Lecture notes: a nanobody against a ParE-like toxin domain

A single lysine gives this site its character: it is a positive charge on a loop, with a tryptophan and two phenylalanines elsewhere in the same patch. The target is a ParE-like toxin domain-containing protein from Verrucomicrobiota, and the binder is a nanobody. Every structure and every binding outcome below was computed, and none was measured in an experiment.

Target sequence: MTIPSSGTQEFWQLYRALPLPVRMLARKNYALWSANAFHPSLHFKSIGKPNWSVRVGDHYRAVGKFTGDSFLWQWIGTHEDYNKRF
Starting nanobody, the first template: QVQLQESGGGLVQAGGSLRLSCAASEHNGRILASGWFRQAPGKEREFVAAIYWISGRTYYADSVKGRFTISRDNAKRTQYLQMSSLKPEDTAVYYCAADILEDTGGTYVLRRYWGQGTQVTVSS

Here is the predicted structure of the unmutated complex.
Amino acid sequence: MTIPSSGTQEFWQLYRALPLPVRMLARKNYALWSANAFHPSLHFKSIGKPNWSVRVGDHYRAVGKFTGDSFLWQWIGTHEDYNKRF
Amino acid sequence: QVQLQESGGGLVQAGGSLRLSCAASEHNGRILASGWFRQAPGKEREFVAAIYWISGRTYYADSVKGRFTISRDNAKRTQYLQMSSLKPEDTAVYYCAADILEDTGGTYVLRRYWGQGTQVTVSS
């Protein structure tokens, strides 16, 4: 079962500022997450209410939250910035 | 641990109908989405139908569109699959699944639970 999702305006701004290889990896991981959020390489997990995170390679993370049946992507950035913010 | 209890499978002639039910045991959480998968002998398990429990939005495999209807009853924690115009190709073990968002106090855990499977056999 897939999880419907969208991104905030801030999420898309952060995404567009990523290096091209990271954007490509994020799109691959999104396709994988959308098809199977339980895929072990994603490490999709709650990191304290209301936030959830996934890995985008070793060095990047994406963060969002559930809104009803849907998921709202709110942030994407480096693992270092993730550790400072979340 | 949440358990899913399936019922309603059996033997039916082509063109017939069956209604499958899948009830979830009491749990500390909410069902995000639930659905049905099926597996015929020698084949991989395939998606049949899904329903999202807040919106009521439904999704179907192309092979069952127009013939199968999924629904849920929030109060009973139960989902239903109404199967109509059954074909021999629908013969399979049908598995219910539920993705449950469990509250652990400070965080959530999202877990997928599976039923034991119920046999549906459609004879020609």

Residues are numbered sequentially along each chain as shown. The lysine is target K49. In the starting model, binder D103 formed a salt bridge with it, and the backbones of G105 and G106 hydrogen-bonded to it, all from CDR3. Nearby, binder L101 and L110 lay against target W52. At the other side of the site, CDR2 met target D69 through Y52, I54 and S55, while the side chain of CDR1 residue R30 hydrogen-bonded to the backbone of target G68.

1. The first trial combined A50→M and S55→N in CDR2 with A97→V in CDR3. Predicted binding was much weaker, and the template was kept. A50 had touched target M1, A97 had sat at the edge of that residue, and S55 had hydrogen-bonded to target D69 through both side chain and backbone. The model gave no reliable placement for the variant, so its new contacts cannot be read. All three side chains grew, so crowding is a reasonable inference, though no single substitution can be blamed.

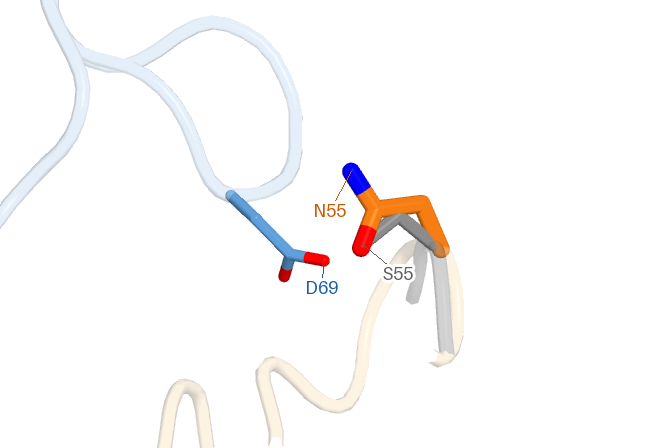
S55→N, with the old side chain in gray, the new one in orange and target D69 in blue, laid onto the earlier design's pose. Each close-up shows one of several predicted models, with close polar atoms joined by dashes; the discussion ignores those that don't recur across predictions.

2. The next trial paired L101→P with R112→N, both in CDR3. The modelled interface deteriorated badly, and the template stood. L101 had packed against target W52 and F66, and R112 against target F38. Once more no dependable pose emerged. Both replacements are smaller, which may have left these aromatic residues poorly covered, but the pair was not separated.

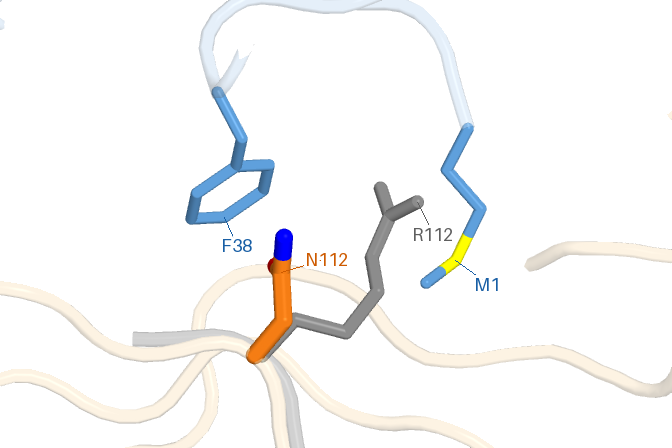
R112→N near target M1 and F38, laid onto the earlier design's pose.

3. This trial joined S34→G in CDR1 to S55→G in CDR2. The pair was computed to be strongly unfavorable and was not carried forward. S34 had only grazed target M1, whereas S55 had hydrogen-bonded to target D69. Glycine has no side chain with which to replace the serine hydroxyl, a likely handicap at position 55. The model could not place the variant with confidence, and the separate effect of S34→G remains unknown.

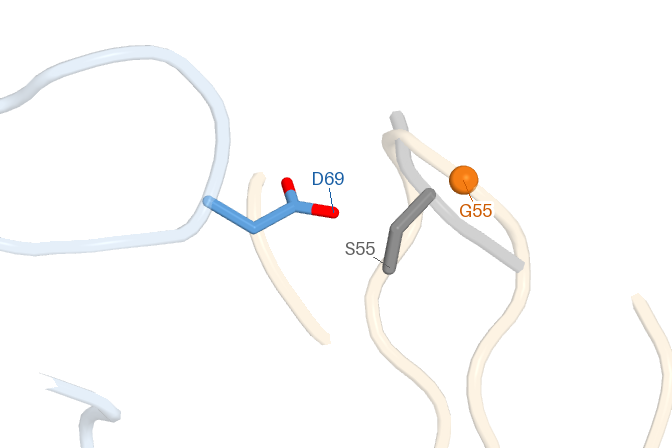
S55→G near target D69, laid onto the earlier design's pose.

4. Three substitutions came together here: S55→G in CDR2, with D99→E and L101→F in CDR3. The variant was predicted to bind far more weakly, so the template did not change. S55 had bonded to target D69, D99 had lain against target F38, and L101 had covered target W52 and F66. No trustworthy arrangement was found for the replacements. Glutamate kept the negative charge beside a hydrophobic phenylalanine, which probably did not help, but the trial cannot divide the loss among its three changes.

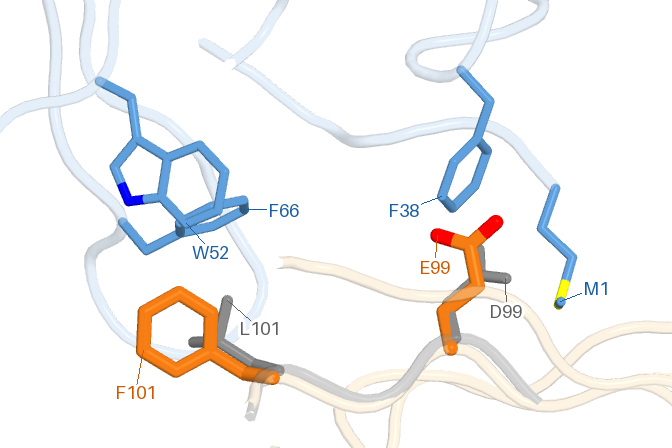
L101→F and D99→E near target M1, F38, W52 and F66, laid onto the earlier design's pose.

5. The substitutions were I54→V in CDR2, plus G106→P and R111→K in CDR3. Predicted binding was stronger, and all three entered the template. V54 kept its packing on target G68 and D69 and its backbone hydrogen bond to D69. P106 kept the backbone pairing with target K49, and K111 stayed at the fringe of target F38. The one new contact was binder T107 against target S46. Proline restricts a loop's backbone, so a steadier CDR3 is a possible reason, but the contributions were not isolated.

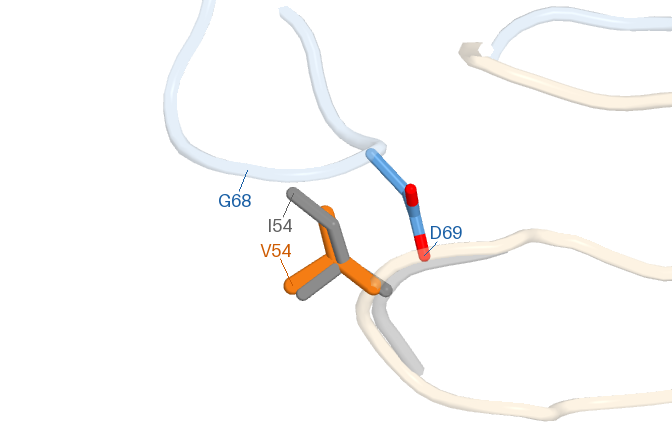
I54→V near target G68 and D69.

6. One CDR2 residue changed: Y52→E. It was computed to be highly unfavorable, and the template kept its tyrosine. The Y52 side chain had hydrogen-bonded to the backbone of target T2 while its ring lay against target P4 and D69. The glutamate variant had no reliable pose. Glutamate lacks the ring and brings a negative charge close to the negative D69, so repulsion is a fair inference.

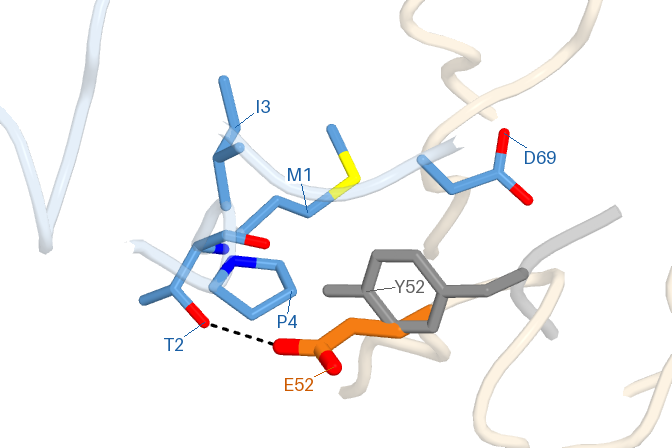
Y52→E near target M1, T2, I3, P4 and D69.

7. L101→F was tried alone in CDR3. The outcome was a large predicted loss, and leucine stayed. F101 still reached target W52 and F66, just as L101 had. Elsewhere, the hydrogen bond from the side chain of binder R112 to the backbone of target M1 disappeared. The larger, flat ring may fit this spot less well than leucine, but the contact changes alone do not account for so large a drop.

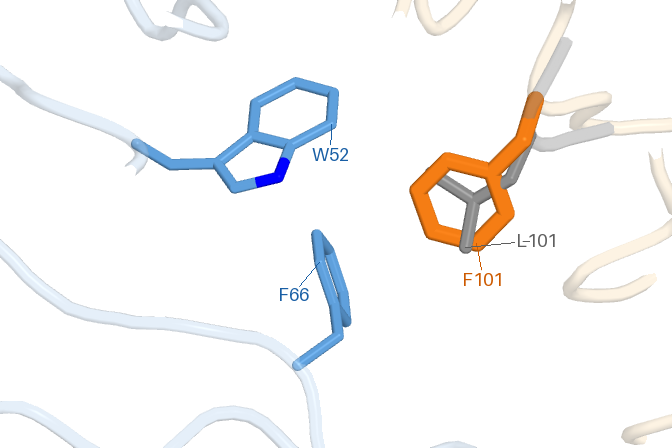
L101→F near target W52 and F66.

8. R30→L in CDR1 was combined with V109→I in CDR3. The variant was predicted to bind more weakly, and neither substitution was kept. R30 had hydrogen-bonded to the backbone of target G68, and L30 held no steady contact with the target. I109, like V109, stayed at the margin of target W52. L101 also lost its packing on target F66, and T107 its contact with target S46. Leucine cannot make the arginine's hydrogen bond, a plausible part of the loss.

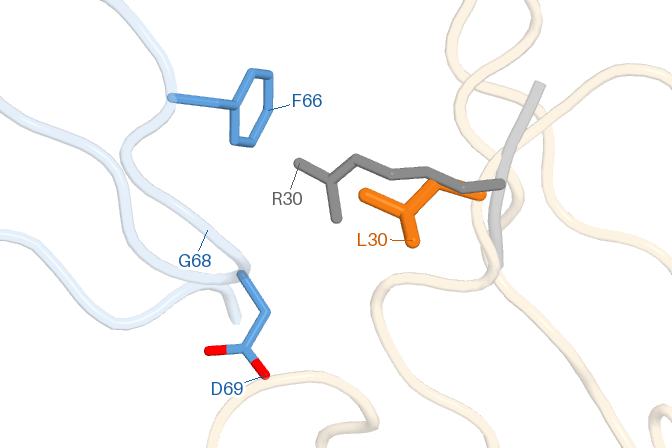
R30→L near target F66, G68 and D69.

9. In CDR2, W53→R was the only substitution. The modelled interface deteriorated, and tryptophan was retained. Both W53 and R53 sat at the outskirts of target D69, and the hydrogen bond between binder R112 and the backbone of target M1 was lost. On charge alone, an arginine near an aspartate looks attractive, yet no steady contact formed between them. The contacts do not fully explain the result.

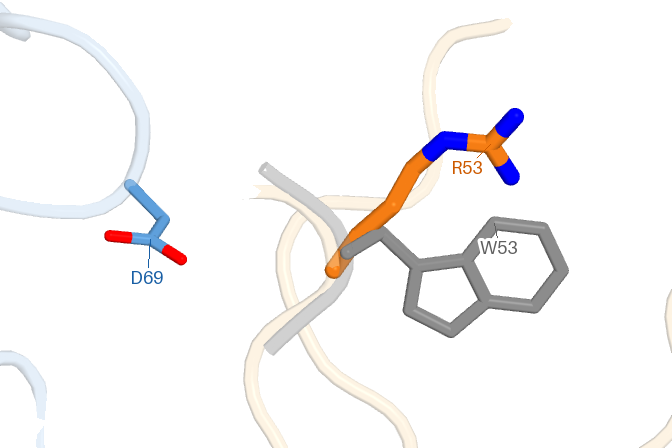
W53→R near target D69.

10. This trial brought together R30→V in CDR1 and G105→V and L110→A in CDR3. Predicted binding was much weaker, and the template was unchanged. R30 had bonded to the backbone of target G68, the backbone of G105 to target K49, and L110 had packed on target F38 and W52. The variant could not be placed reliably. Alanine offers far less hydrophobic surface than leucine, a probable cost, but three simultaneous changes leave the cause open.

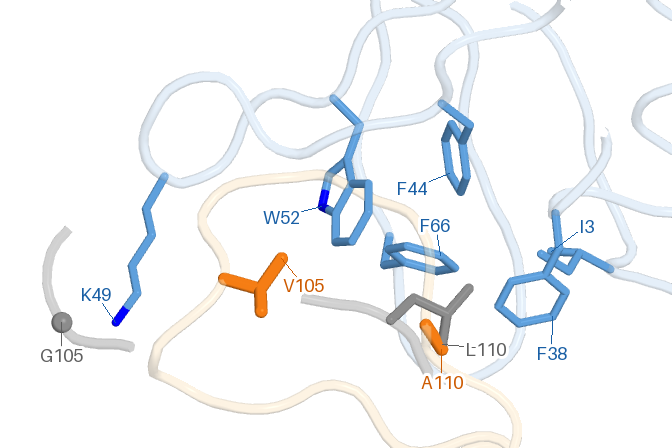
L110→A and G105→V near target I3, F38, F44, K49, W52 and F66, laid onto the earlier design's pose.

11. R30→I in CDR1 was joined to K111→R in CDR3, the latter restoring the starting residue. The pair was computed to be unfavorable, and the template kept R30 and K111. I30 had no lasting contact in place of the arginine's hydrogen bond to the backbone of target G68, while R111 stayed peripheral to target F38. Binder Y52 gained packing on target T2, and the backbone of W53 a hydrogen bond to target D69, but these gains did not rescue the prediction. Isoleucine, like leucine and valine, cannot supply the lost polar contact.

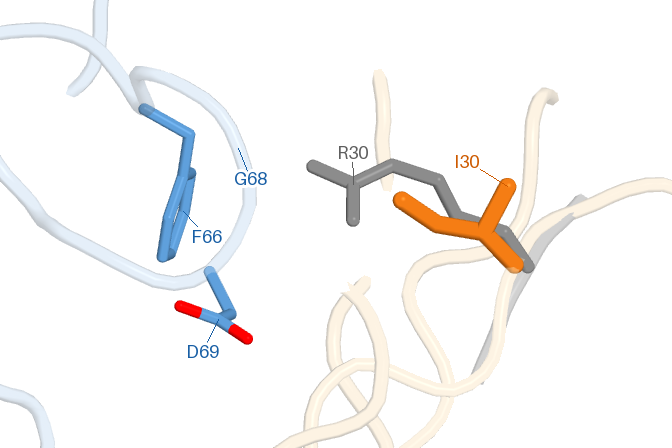
R30→I near target F66, G68 and D69.

12. A single CDR3 residue was replaced: Y108→E. The modelled interface improved, and E108 joined the template. Y108 had packed on target K49 and W52, with its backbone hydrogen-bonded to target S46. E108 kept all of that and added a hydrogen bond to W52. A negative side chain beside the positive K49 also makes sense, although no salt bridge between them was modelled.

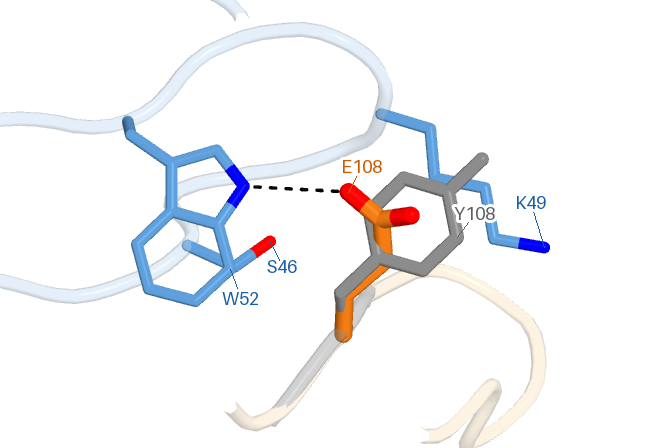
Y108→E near target S46, K49 and W52.

13. A33→V in CDR1 was paired with D99→M in CDR3. The result was a further predicted gain, and both substitutions were carried forward. A33 had only skimmed target M1, and V33 packed on it. D99 had touched target F38, while M99 covered M1, I3 and F38. Binder F37 also reached M1, although A50 lost its contact there and R112 its hydrogen bond to the M1 backbone. Swapping a charge for a hydrophobic side chain suits these neighbors, but the pair was never split.

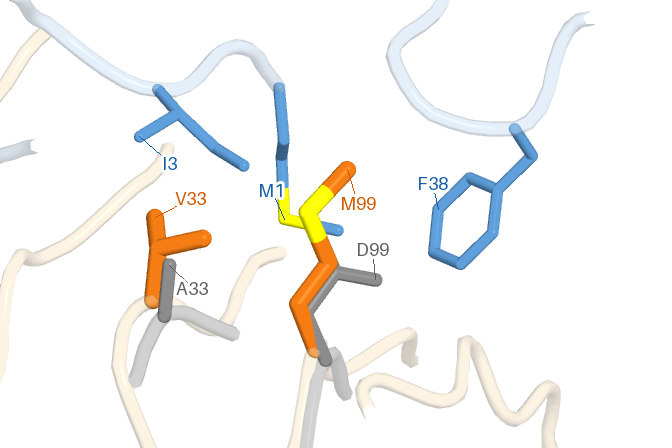
D99→M and A33→V near target M1, I3 and F38.

14. Y52→F in CDR2 was combined with A97→P in CDR3. The variant was predicted to bind far more weakly, and the template stood. F52 packed on target M1, I3, P4 and D69 but gave up the tyrosine's hydrogen bond to the backbone of T2. P97 moved onto target F38, while V33, F37 and M99 all lost M1. Phenylalanine has no hydroxyl, which may explain part of the drop; the effect of proline was not separated.

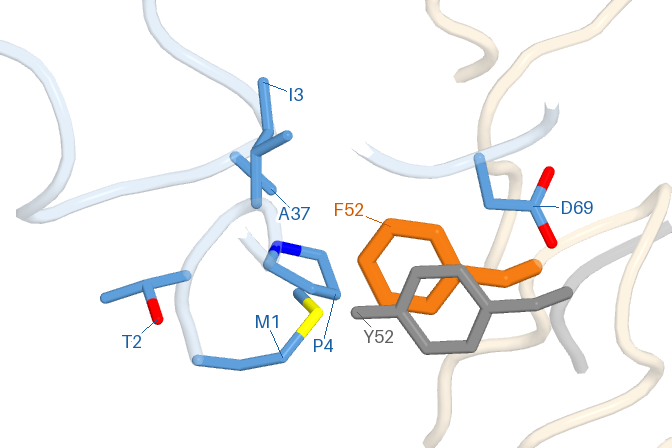
Y52→F near target M1, T2, I3, P4, A37 and D69.

15. Position 52 changed again, alone: Y52→D. A large predicted loss followed, and Y52 remained. The tyrosine's hydrogen bond to the backbone of target T2 and its packing on P4 and D69 had no readable replacement, because the pose was unreliable. Aspartate, like glutamate, lacks the ring and places negative charge near D69.

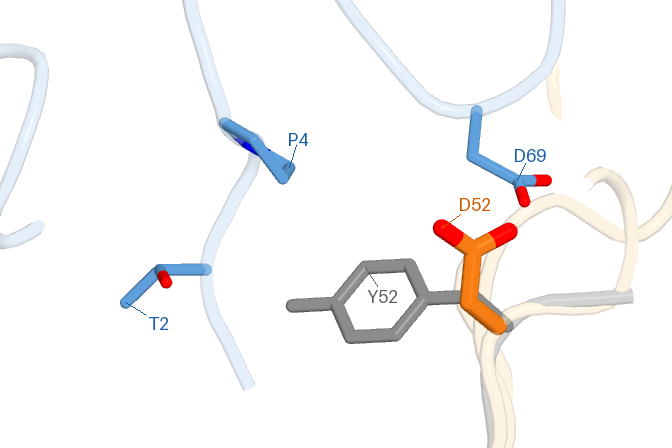
Y52→D near target T2, P4 and D69, laid onto the earlier design's pose.

16. The substitution was G56→D in CDR2. Predicted binding was essentially unchanged, and the template was left as it was. Neither G56 nor D56 held a steady contact with the target, which fits the flat result. Binder L32 gained packing on target D69, with no clear benefit.

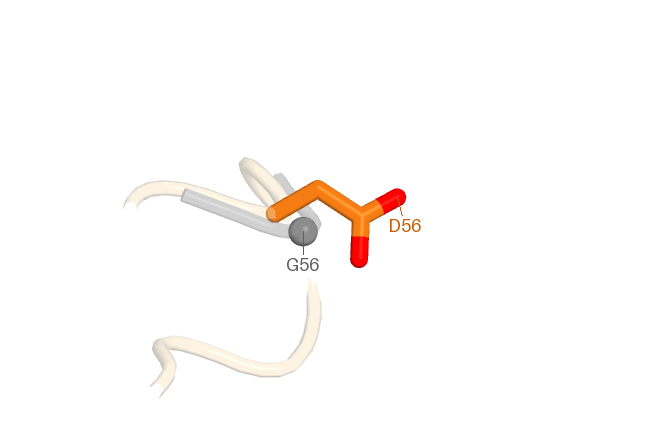
G56→D, with no target residue close enough to be drawn.

The best design overall was the template formed in trial 13, carrying A33→V, I54→V, D99→M, G106→P, Y108→E and R111→K. It was predicted to bind far more tightly than the starting nanobody, through a confidently modelled interface.

Final nanobody: QVQLQESGGGLVQAGGSLRLSCAASEHNGRILVSGWFRQAPGKEREFVAAIYWVSGRTYYADSVKGRFTISRDNAKRTQYLQMSSLKPEDTAVYYCAAMILEDTGPTEVLKRYWGQGTQVTVSS

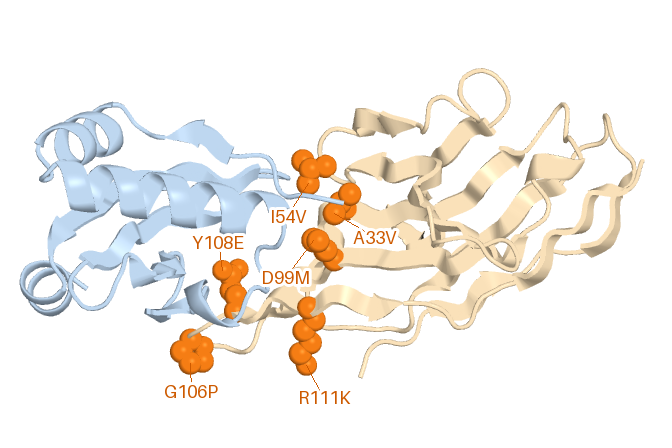
The whole final complex, with the target in pale blue, the binder in pale orange and the side chains that differ from the start as orange spheres.

What does this target want from a binder? Around target K49, the predictions favor acidic side chains with close backbone contact: D103 kept its salt bridge in the final model, and E108 was favorable on its own. Beside target W52 and F66, they favor leucine at 101, since phenylalanine alone was much worse and proline failed in company. Leucine at 110 also looks worth keeping, though alanine was tried only alongside other changes.

Near target M1, I3 and F38, hydrophobic side chains are favored, with V33 and M99 supported as a pair. At 52, tyrosine combines a ring with a polar group: both acids failed alone, and phenylalanine failed alongside a proline. Keep R30 for its hydrogen bond to the G68 backbone; leucine, valine and isoleucine all did worse, though always with other changes. Keep S55 facing D69, with the same caution about glycine and asparagine, and keep W53, because arginine alone was unfavorable. Position 56 appears tolerant, at least of aspartate. Above all, avoid adding negative charge beside D69 at position 52, and do not assume that a preserved contact means preserved predicted binding.